User: The target is the tRNA(fMet)-specific endonuclease VapC.

Target sequence: MIYVLDTHVLIWYFIGSKRLKRKLREKIEEVRNAGGRLLVPTIVLAEALAIAEKGKVKFDFQDMYQLIKNESEFEIISFSPEILEEVLHTQIPEIHDRIIVATAKFYKAWILTKDKIIRESGEVEKL

Starting nanobody, numbered sequentially: QVQLQESGGGLVQAGGSLRLSCAASGTTSSIKSMGWYRQAPGKERELVAGINSYGIRNYADSVKGRFTISRDNAKNTVYLQMNSLKPEDTAVYYCAVGDDLNLDLNPSKLYWGQGTQVTVSS

The predicted pose of the binder on its target:
């Protein structure tokens, strides 16, 4: 099973936020323990950096980034021209979410998200 | 029960360095986060730095770049390296631990040390 993490799920997981539902946290831990694949799009990392720099959520971005780079269960996925082709066929209003969903579609992945618009879109499998 | 032992405080000249240590003992298997708070006379206790069991850290803006928190999981010990100390850093420093990964710790869920005095003279 392949899973894509959206920006808030990624941040909430690593900082231990109670905003991340227990079911989603347990799924991430299950995938990591089973040697599954957790995809982190570069747009998600860019958004996480912006959130850390604005100070709305207190965490060290470099700590999170180094953990992601060094853990084999996490795979950083570039925003490629091939994924841009998928974006053209993805009906999500906000462009950052659209890129995240298109990445999940490209990899035949499920998405780990709390975003109601993404969950209700029917564009991609979700948990 | 968790017991916390702080050490490393003292008197130092401005621009100097200190390293605080806090060792946790007792029922430590539930500890998911550790951190340092400080309280200057007449002020409220404030978070200085925190670290969770994943190794994600946070810092108060006033200490960012000068203070470094680190953790030795095998010893259940947290450290605070304090460099470029200023008179404004003078306070009692408290070690705190929690059973939650959440770095925005609410004090009601924390176990506290007794505190160690840090005095920075100009």
């Amino acid at each position: 099973m392949i899973y894509v993490l959206d920006t808030h799920v990624l941040i909430w997981y690593f900082i231990g936020s109670k905003r991340l539902k227990r079911k989603l946290r347990e799924k991430i831990e299950e995938v990591r323990n089973a040697g599954g694949r957790l995809l982190v799009p570069t747009i998600v990392l860019a958004e996480a950096l912006a959130i850390a720099e604005k100070g709305k959520v207190k965490f060290d971005f470099q700590d999170m980034y180094q953990l992601i780079k060094n853990e084999s269960e996490f795979e950083i996925i570039s925003f490629s021209p091939e994924i841009l082709e998928e974006v053209l066929h993805t009906q999500i209003p906000e462009i950052h979410d659209r890129i995240i969903v298109a990445t999940a579609k490209f990899y035949k992945a499920w998405i780990l998200t709390k975003d109601k618009i993404i969950r209700e879109s029917g564009e991609v499998e979700k948990l | 029960q968790v017991q916390l032992q702080e050490s490393g405080g003292g008197l130092v000249q401005a621009g100097g360095s200190l390293r605080l240590s806090c060792a946790a003992s007792g029922t430590t298997s539930s500890i998911k986060s550790m951190g340092w708070y400080r309280q200057a006379p007449g002020k409220e206790r404030e978070l200085v730095a925190g670290i969770n069991s994943y190794g994600i850290r946070n810092y108060a803006d006033s200490v960012k770049g000068r203070f470094t928190i680190s953790r030795d999981n095998a010893k259940n010990t947290v450290y605070l390296q304090m460099n470029s100390l200023k008179p404004e850093d003078t306070a009692v420093y408290y070690c705190a631990v929690g059973d939650d990964l959440n770095l925005d710790l609410n004090p009601s869920k924390l176990y506290w040390g007794q505190g160690t005095q840090v005095t920075v003279s100009s």

Model: All structures and binding changes here are computed, not measured.

User: Does mutating the nanobody with Ile56→Leu/Asp100→Glu affect binding?

Model: Predicted binding weakens sharply. Ile56, in CDR2, nestles against target Phe14, Asp63, Met64 and Leu67, while Asp100, in CDR3, only grazes target Lys18. The variant has no reliable placement. Isoleucine's branching may matter, though either mutation could be responsible.

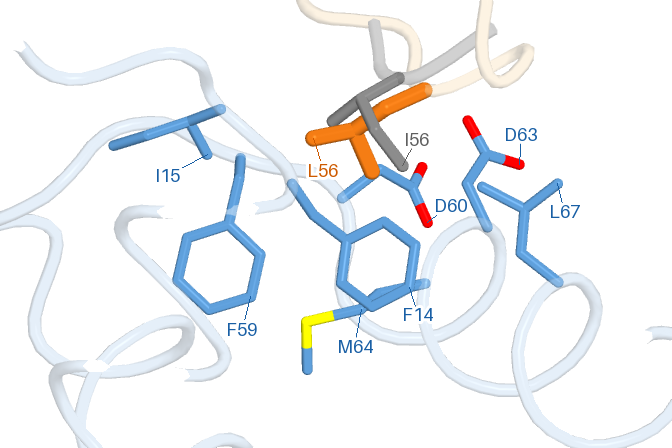
Ile56→Leu near target Phe14, Met64 and Leu67, with the old side chain gray, the new orange and the target blue. Throughout, dashed lines are the polar contacts of just the one model drawn; the discussion ignores those that don't recur across predictions.

User: Is Arg57→Tyr/Asn102→Gln deleterious?

Model: Yes, severely, in the prediction. The binder's Arg57 hydrogen-bonds through its backbone to target Asp60 and Asp63 and forms a salt bridge with Asp63, which neutral tyrosine cannot do. Asn102 merely brushes target Ile15 and Gly16. No convincing complex emerges.

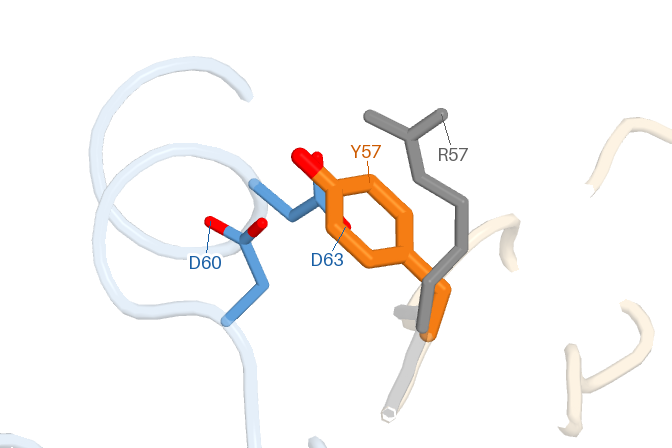
Arg57→Tyr overlaid on the parent pose, beside target Asp60 and Asp63.

User: Is Tyr54→Lys/Ile56→Ser favourable?

Model: No, it is predicted to be very unfavourable. The binder's Tyr54 rests on target Tyr13 and Phe14 and hydrogen-bonds to Tyr13 and Glu29. Losing its ring along with Ile56's bulk probably strips away hydrophobic packing, and the docking becomes uncertain.

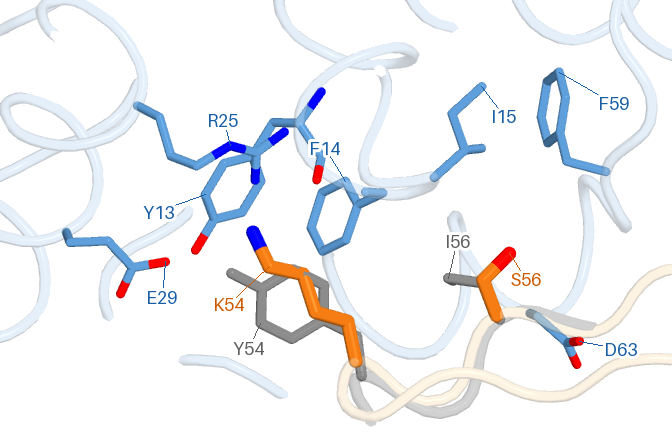
Tyr54→Lys/Ile56→Ser overlaid on the parent pose, near target Tyr13, Phe14 and Glu29.

User: How does Asn52→Leu/Asn102→Val change binding?

Model: It erodes predicted binding. Asn52, in CDR2, hydrogen-bonds to the backbone of target Phe14, something leucine's side chain cannot do. That may be the cost, but Val102 arrives too, and there is no dependable structure to inspect.

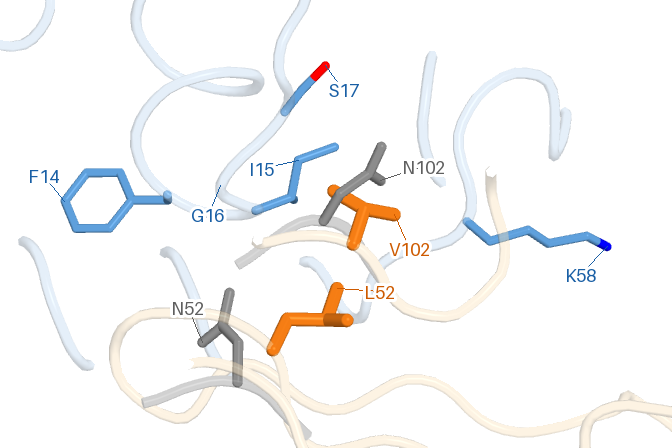
Asn52→Leu/Asn102→Val near target Phe14, Ile15 and Gly16.

User: Assume Asn58→Asp/Asp100→Gly are introduced. Does binding drop?

Model: Yes, it is predicted to drop steeply. The binder's Asn58 lies against the target's Lys58, so an acid might seem suitable, yet no trustworthy pose results. Glycine could loosen CDR3, but the contacts don't settle the cause.

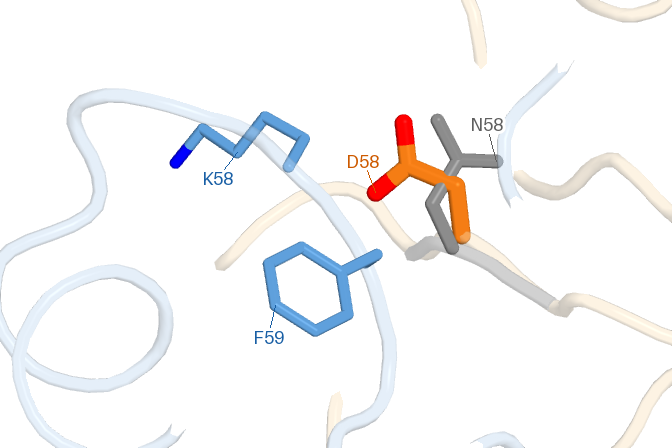
Asn58→Asp overlaid on the parent pose, beside target Lys58 and Phe59.

User: Predict the effect of Asp100→Asn/Leu101→Val on complex formation.

Model: It is predicted to be disfavoured. Asp100 skims target Lys18, and Leu101 skims target Ile15, Gly16 and Arg25. Such light contacts hardly explain why the variant fails to dock clearly, although removing an acid near a lysine may contribute.

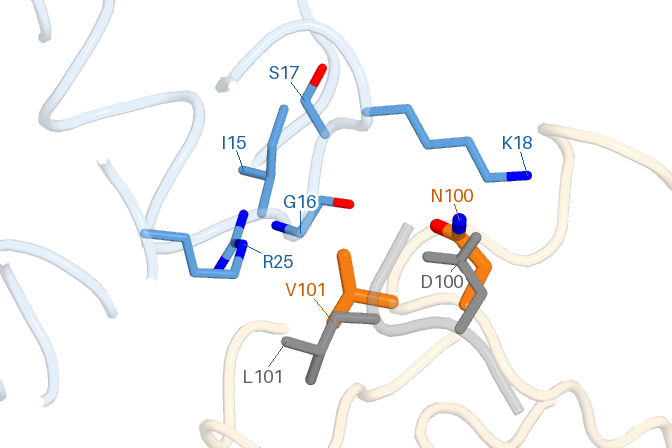
Asp100→Asn/Leu101→Val overlaid on the parent pose, near target Ile15, Lys18 and Arg25.

User: Tell me whether Arg57→Asn/Asn102→Phe affects binding.

Model: It seems to: modelled binding weakens greatly. Asparagine lacks the charge that pairs Arg57 with target Asp63, and phenylalanine adds bulk beside target Ile15 and Gly16. Either could explain the unresolved pose.

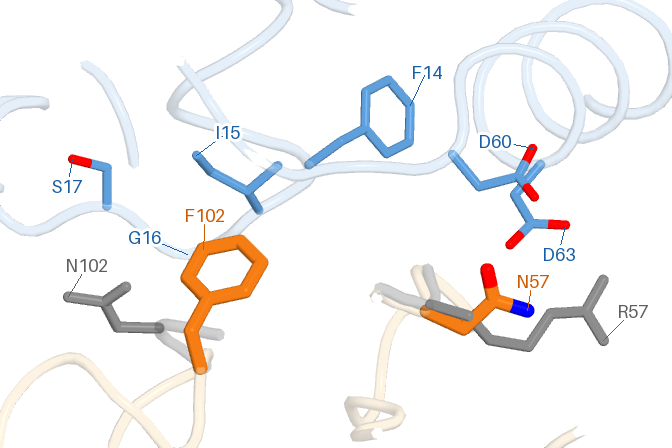
Arg57→Asn/Asn102→Phe overlaid on the parent pose, near target Ile15, Gly16, Asp60 and Asp63.

User: Is Leu101→Thr/Asn106→Glu deleterious?

Model: No, it is predicted to be advantageous, and this variant replaces the starting design as the parent sequence. Thr101 grazes target Ile15, Gly16 and Arg25 as leucine did, and CDR3 position 106 makes no lasting contact before or after. The contacts leave the gain unexplained.

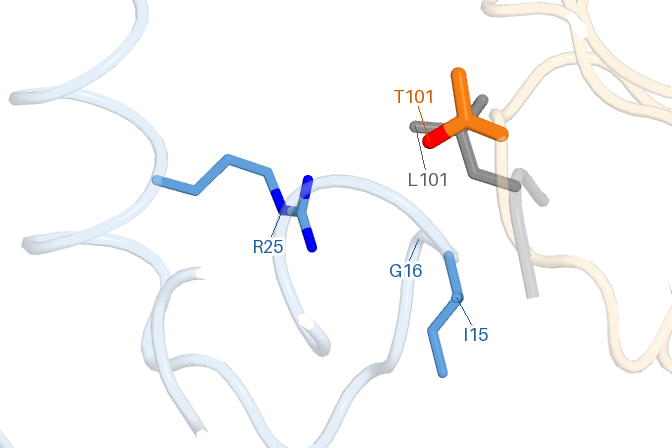
Leu101→Thr near target Ile15, Gly16 and Arg25.

User: Is Tyr54→Arg/Thr101→Asn a favourable change?

Model: Yes, the prediction is favourable, and both mutations enter the parent sequence. Arg54 retains the packing on target Tyr13 and Phe14 and the hydrogen bond to Tyr13. It also forms a salt bridge with Glu29, perhaps offsetting repulsion from the target's nearby Arg32. Asn101 still brushes target Ile15 and Gly16, but not Arg25. Neither mutation can be credited alone.

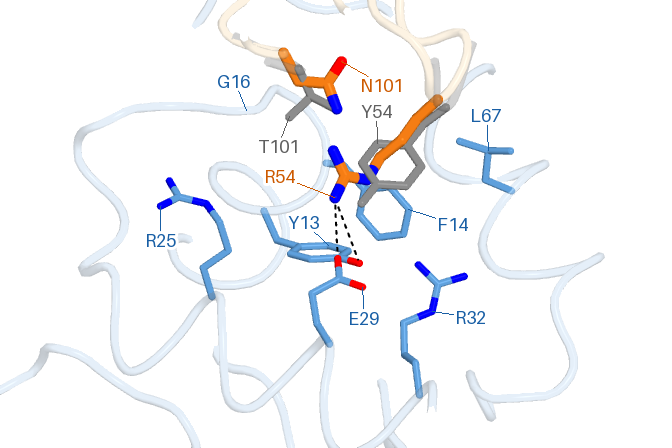
Tyr54→Arg/Thr101→Asn near target Tyr13, Phe14, Glu29 and Arg32.

User: Briefly, what does Asn52→Tyr/Arg54→Trp do?

Model: It badly erodes predicted binding. The mutations remove the side chains that bond to target Phe14's backbone and to Glu29. Two large rings may also crowd this part of CDR2, though the placement is too uncertain to tell.

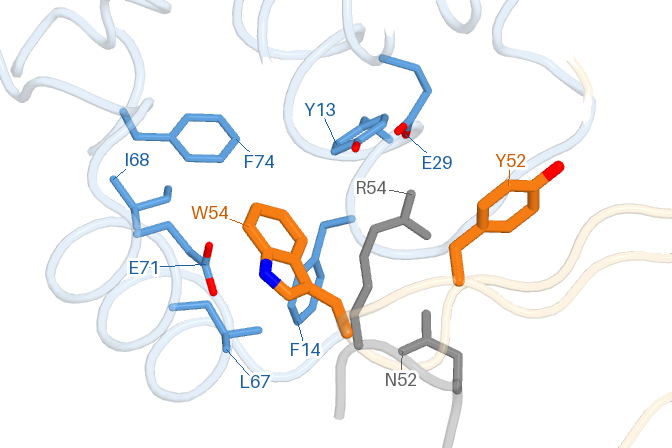
Asn52→Tyr/Arg54→Trp near target Tyr13, Phe14 and Glu29.

User: With Arg54→Glu/Leu103→Phe, is binding expected to drop?

Model: Yes, it is predicted to drop heavily, with no credible docking. Glu54 would put a negative charge beside target Glu29, probably turning attraction into repulsion. Leu103, in CDR3, leans on target Ile15 and shares a backbone hydrogen bond with it, an arrangement a bulkier ring might disturb.

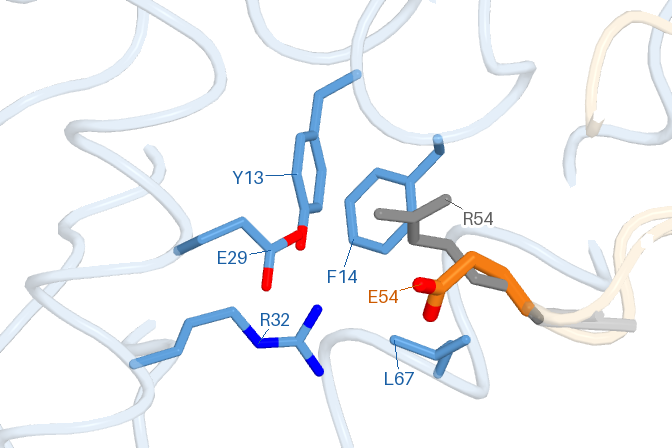
Arg54→Glu near target Tyr13, Glu29 and Arg32.

User: What do you predict for complex formation with Arg54→Tyr/Asn58→Ala?

Model: It is predicted to be favoured, and this step becomes the parent sequence. The restored Tyr54 sits on target Tyr13 and Phe14 and hydrogen-bonds to Glu29. It gives up the salt bridge and the bond to Tyr13, but avoids the like charge near Arg32. Ala58 still touches target Lys58, suggesting that a small side chain suffices. Either mutation may supply the gain.

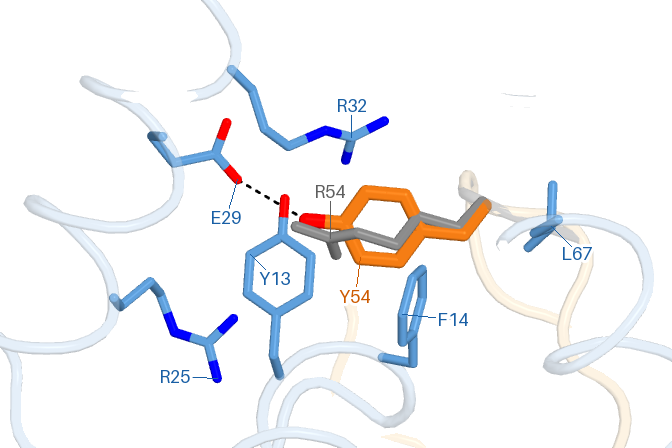
Arg54→Tyr near target Tyr13, Phe14, Glu29 and Arg32.

User: Does Asn52→Ser/Tyr59→Phe affect binding?

Model: It appears to: predicted binding weakens greatly. Ser52 loses the bond to target Phe14's backbone and only grazes Ile15, while the binder's Phe59 loses tyrosine's light touch on target Lys58. Binder Tyr54 and Ile56 pick up packing on Ile15, and Tyr54 on Gly16 too. However, Tyr54's bond to Glu29, framework Asp61's salt bridge to Lys58 and Asn102's packing on Gly16 all vanish. Serine may be too short to hold the loop in position.

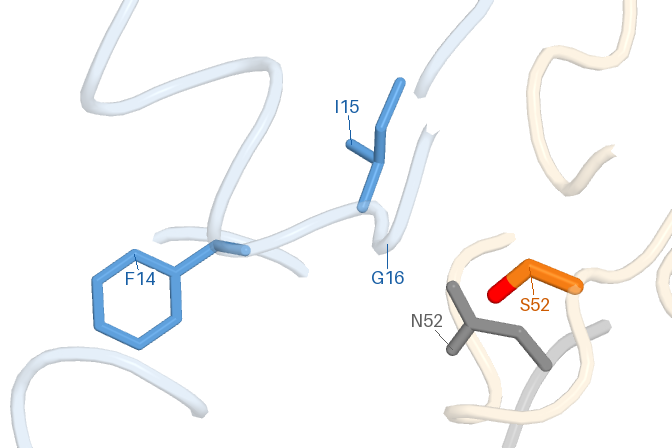
Asn52→Ser near target Phe14, Ile15 and Gly16.

User: Is Asn52→Tyr/Asn101→Ser harmful to binding?

Model: Yes, it is predicted to be deleterious. Tyr52 trades the Phe14 bond for packing on target Ile15 and Phe59 and a bond to Lys58's backbone. Ser101 brushes only target Gly16. Binder Ile56 gains contact with Phe59, and binder Asp99 and Asp100 engage target Lys18. These gains apparently cannot repay losing the binder's Asp61 salt bridge, Asn102 packing and Leu103 backbone bond.

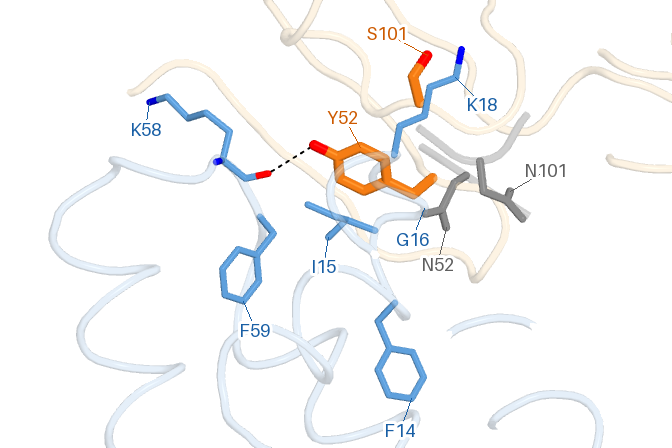
Asn52→Tyr/Asn101→Ser near target Phe14, Ile15, Lys58 and Phe59.

User: Could you say whether Tyr59→Trp/Asn102→Asp is favourable?

Model: It is predicted to be unfavourable. Trp59 grazes target Asp60 as well as Lys58. Asp102 stays against target Gly16 and adds a salt bridge to Lys18, and binder Arg57 gains one to Asp60, while Ala58 loses its packing on Lys58. The contacts don't readily explain the decline, and extra salt bridges evidently guarantee nothing.

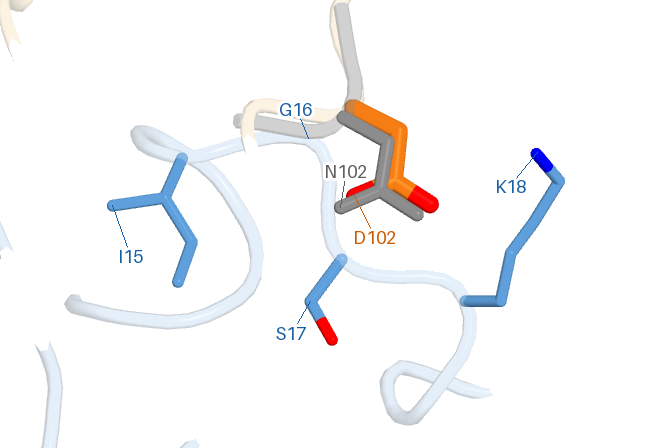
Asn102→Asp near target Gly16 and Lys18.

User: Explain how Ile56→Glu/Lys109→Pro changes binding.

Model: It erodes modelled binding severely, leaving no well-defined complex. Glu56 would push a charge toward target Phe14, Met64 and Leu67, next to acidic Asp63. Pro109 removes a like charge near target Lys18 but could distort CDR3.

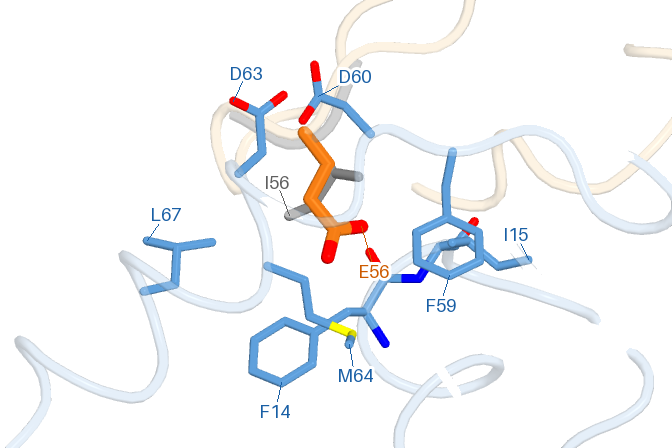
Ile56→Glu overlaid on the parent pose, near target Phe14, Asp63, Met64 and Leu67.

User: Suppose Ile56→His/Ala58→Phe are introduced. Does binding fall?

Model: Yes, it is predicted to fall sharply, and the pose is unreliable. Flat, polar histidine probably fits Ile56's largely hydrophobic niche poorly, and phenylalanine may be too large against target Lys58.

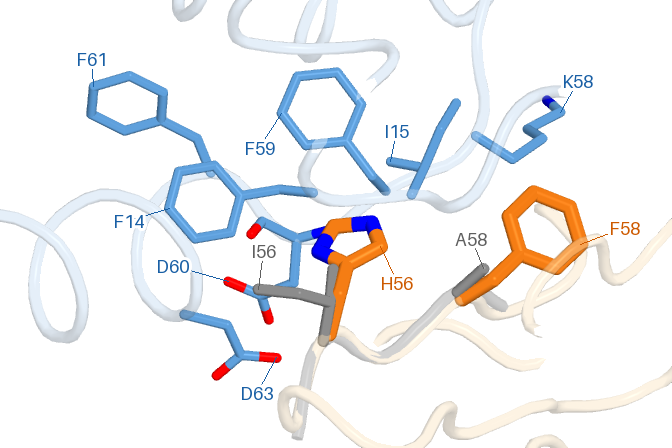
Ile56→His/Ala58→Phe overlaid on the parent pose, near target Phe14, Lys58 and Asp63.

User: Predict how Arg57→Lys/Leu103→Met affects complex formation.

Model: It is predicted to be strongly disfavoured. Yet Lys57 keeps the backbone bonds to target Asp60 and Asp63 and the Asp63 salt bridge, and Met103 keeps both bond and packing with target Ile15. The contacts offer no explanation.

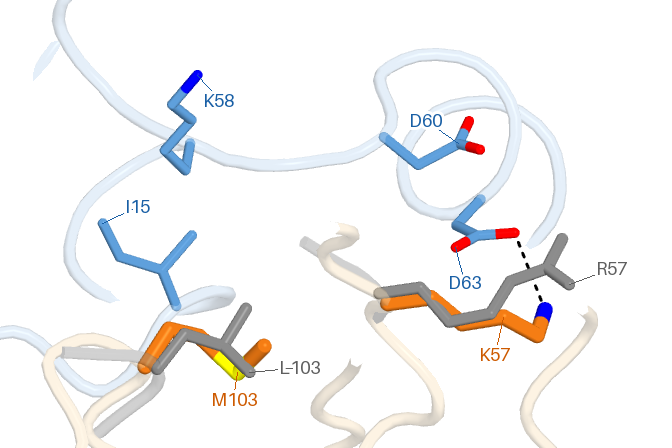
Arg57→Lys/Leu103→Met near target Ile15, Asp60 and Asp63.

User: Which design is best overall, and what does this target want?

Model: The best is the parent sequence carrying Asn58→Ala/Leu101→Asn/Asn106→Glu. Its predicted binding is far better than the start's, with moderate confidence in the interface.

Final sequence: QVQLQESGGGLVQAGGSLRLSCAASGTTSSIKSMGWYRQAPGKERELVAGINSYGIRAYADSVKGRFTISRDNAKNTVYLQMNSLKPEDTAVYYCAVGDDNNLDLEPSKLYWGQGTQVTVSS

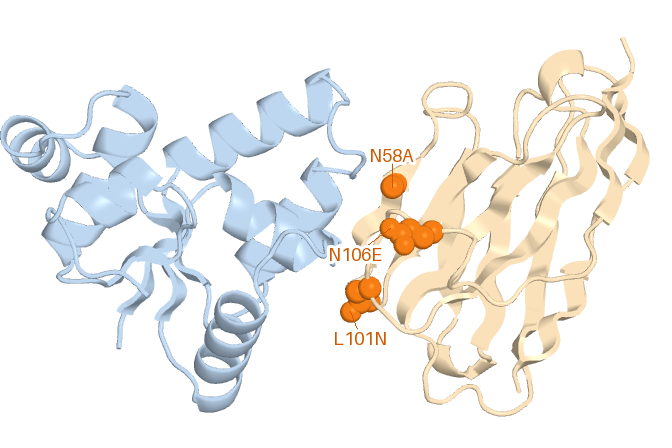
The final complex, with the target pale blue, the binder pale orange and side chains that differ from the start as orange spheres.

The predictions favour an interface led by the binder's CDR2: Asn52 bonding to target Phe14's backbone, hydrophobic Ile56 against Phe14, Met64 and Leu67, and Arg57 paired with Asp63. Binder position 54 suits a side chain that both covers target Tyr13 and Phe14 and bonds to Glu29, as tyrosine and arginine do. Small Ala58 and acidic Asp61 meet target Lys58, while in CDR3, Asn102 and Leu103 hold target Gly16 and Ile15. Polar residues are accommodated at binder positions 101 and 106.

They argue against acids at binder positions 54 and 56, bulk at 58, and replacing Asn52, Ile56, Arg57 or Leu103, even conservatively. Because mutations come in pairs, each single-position preference remains an inference.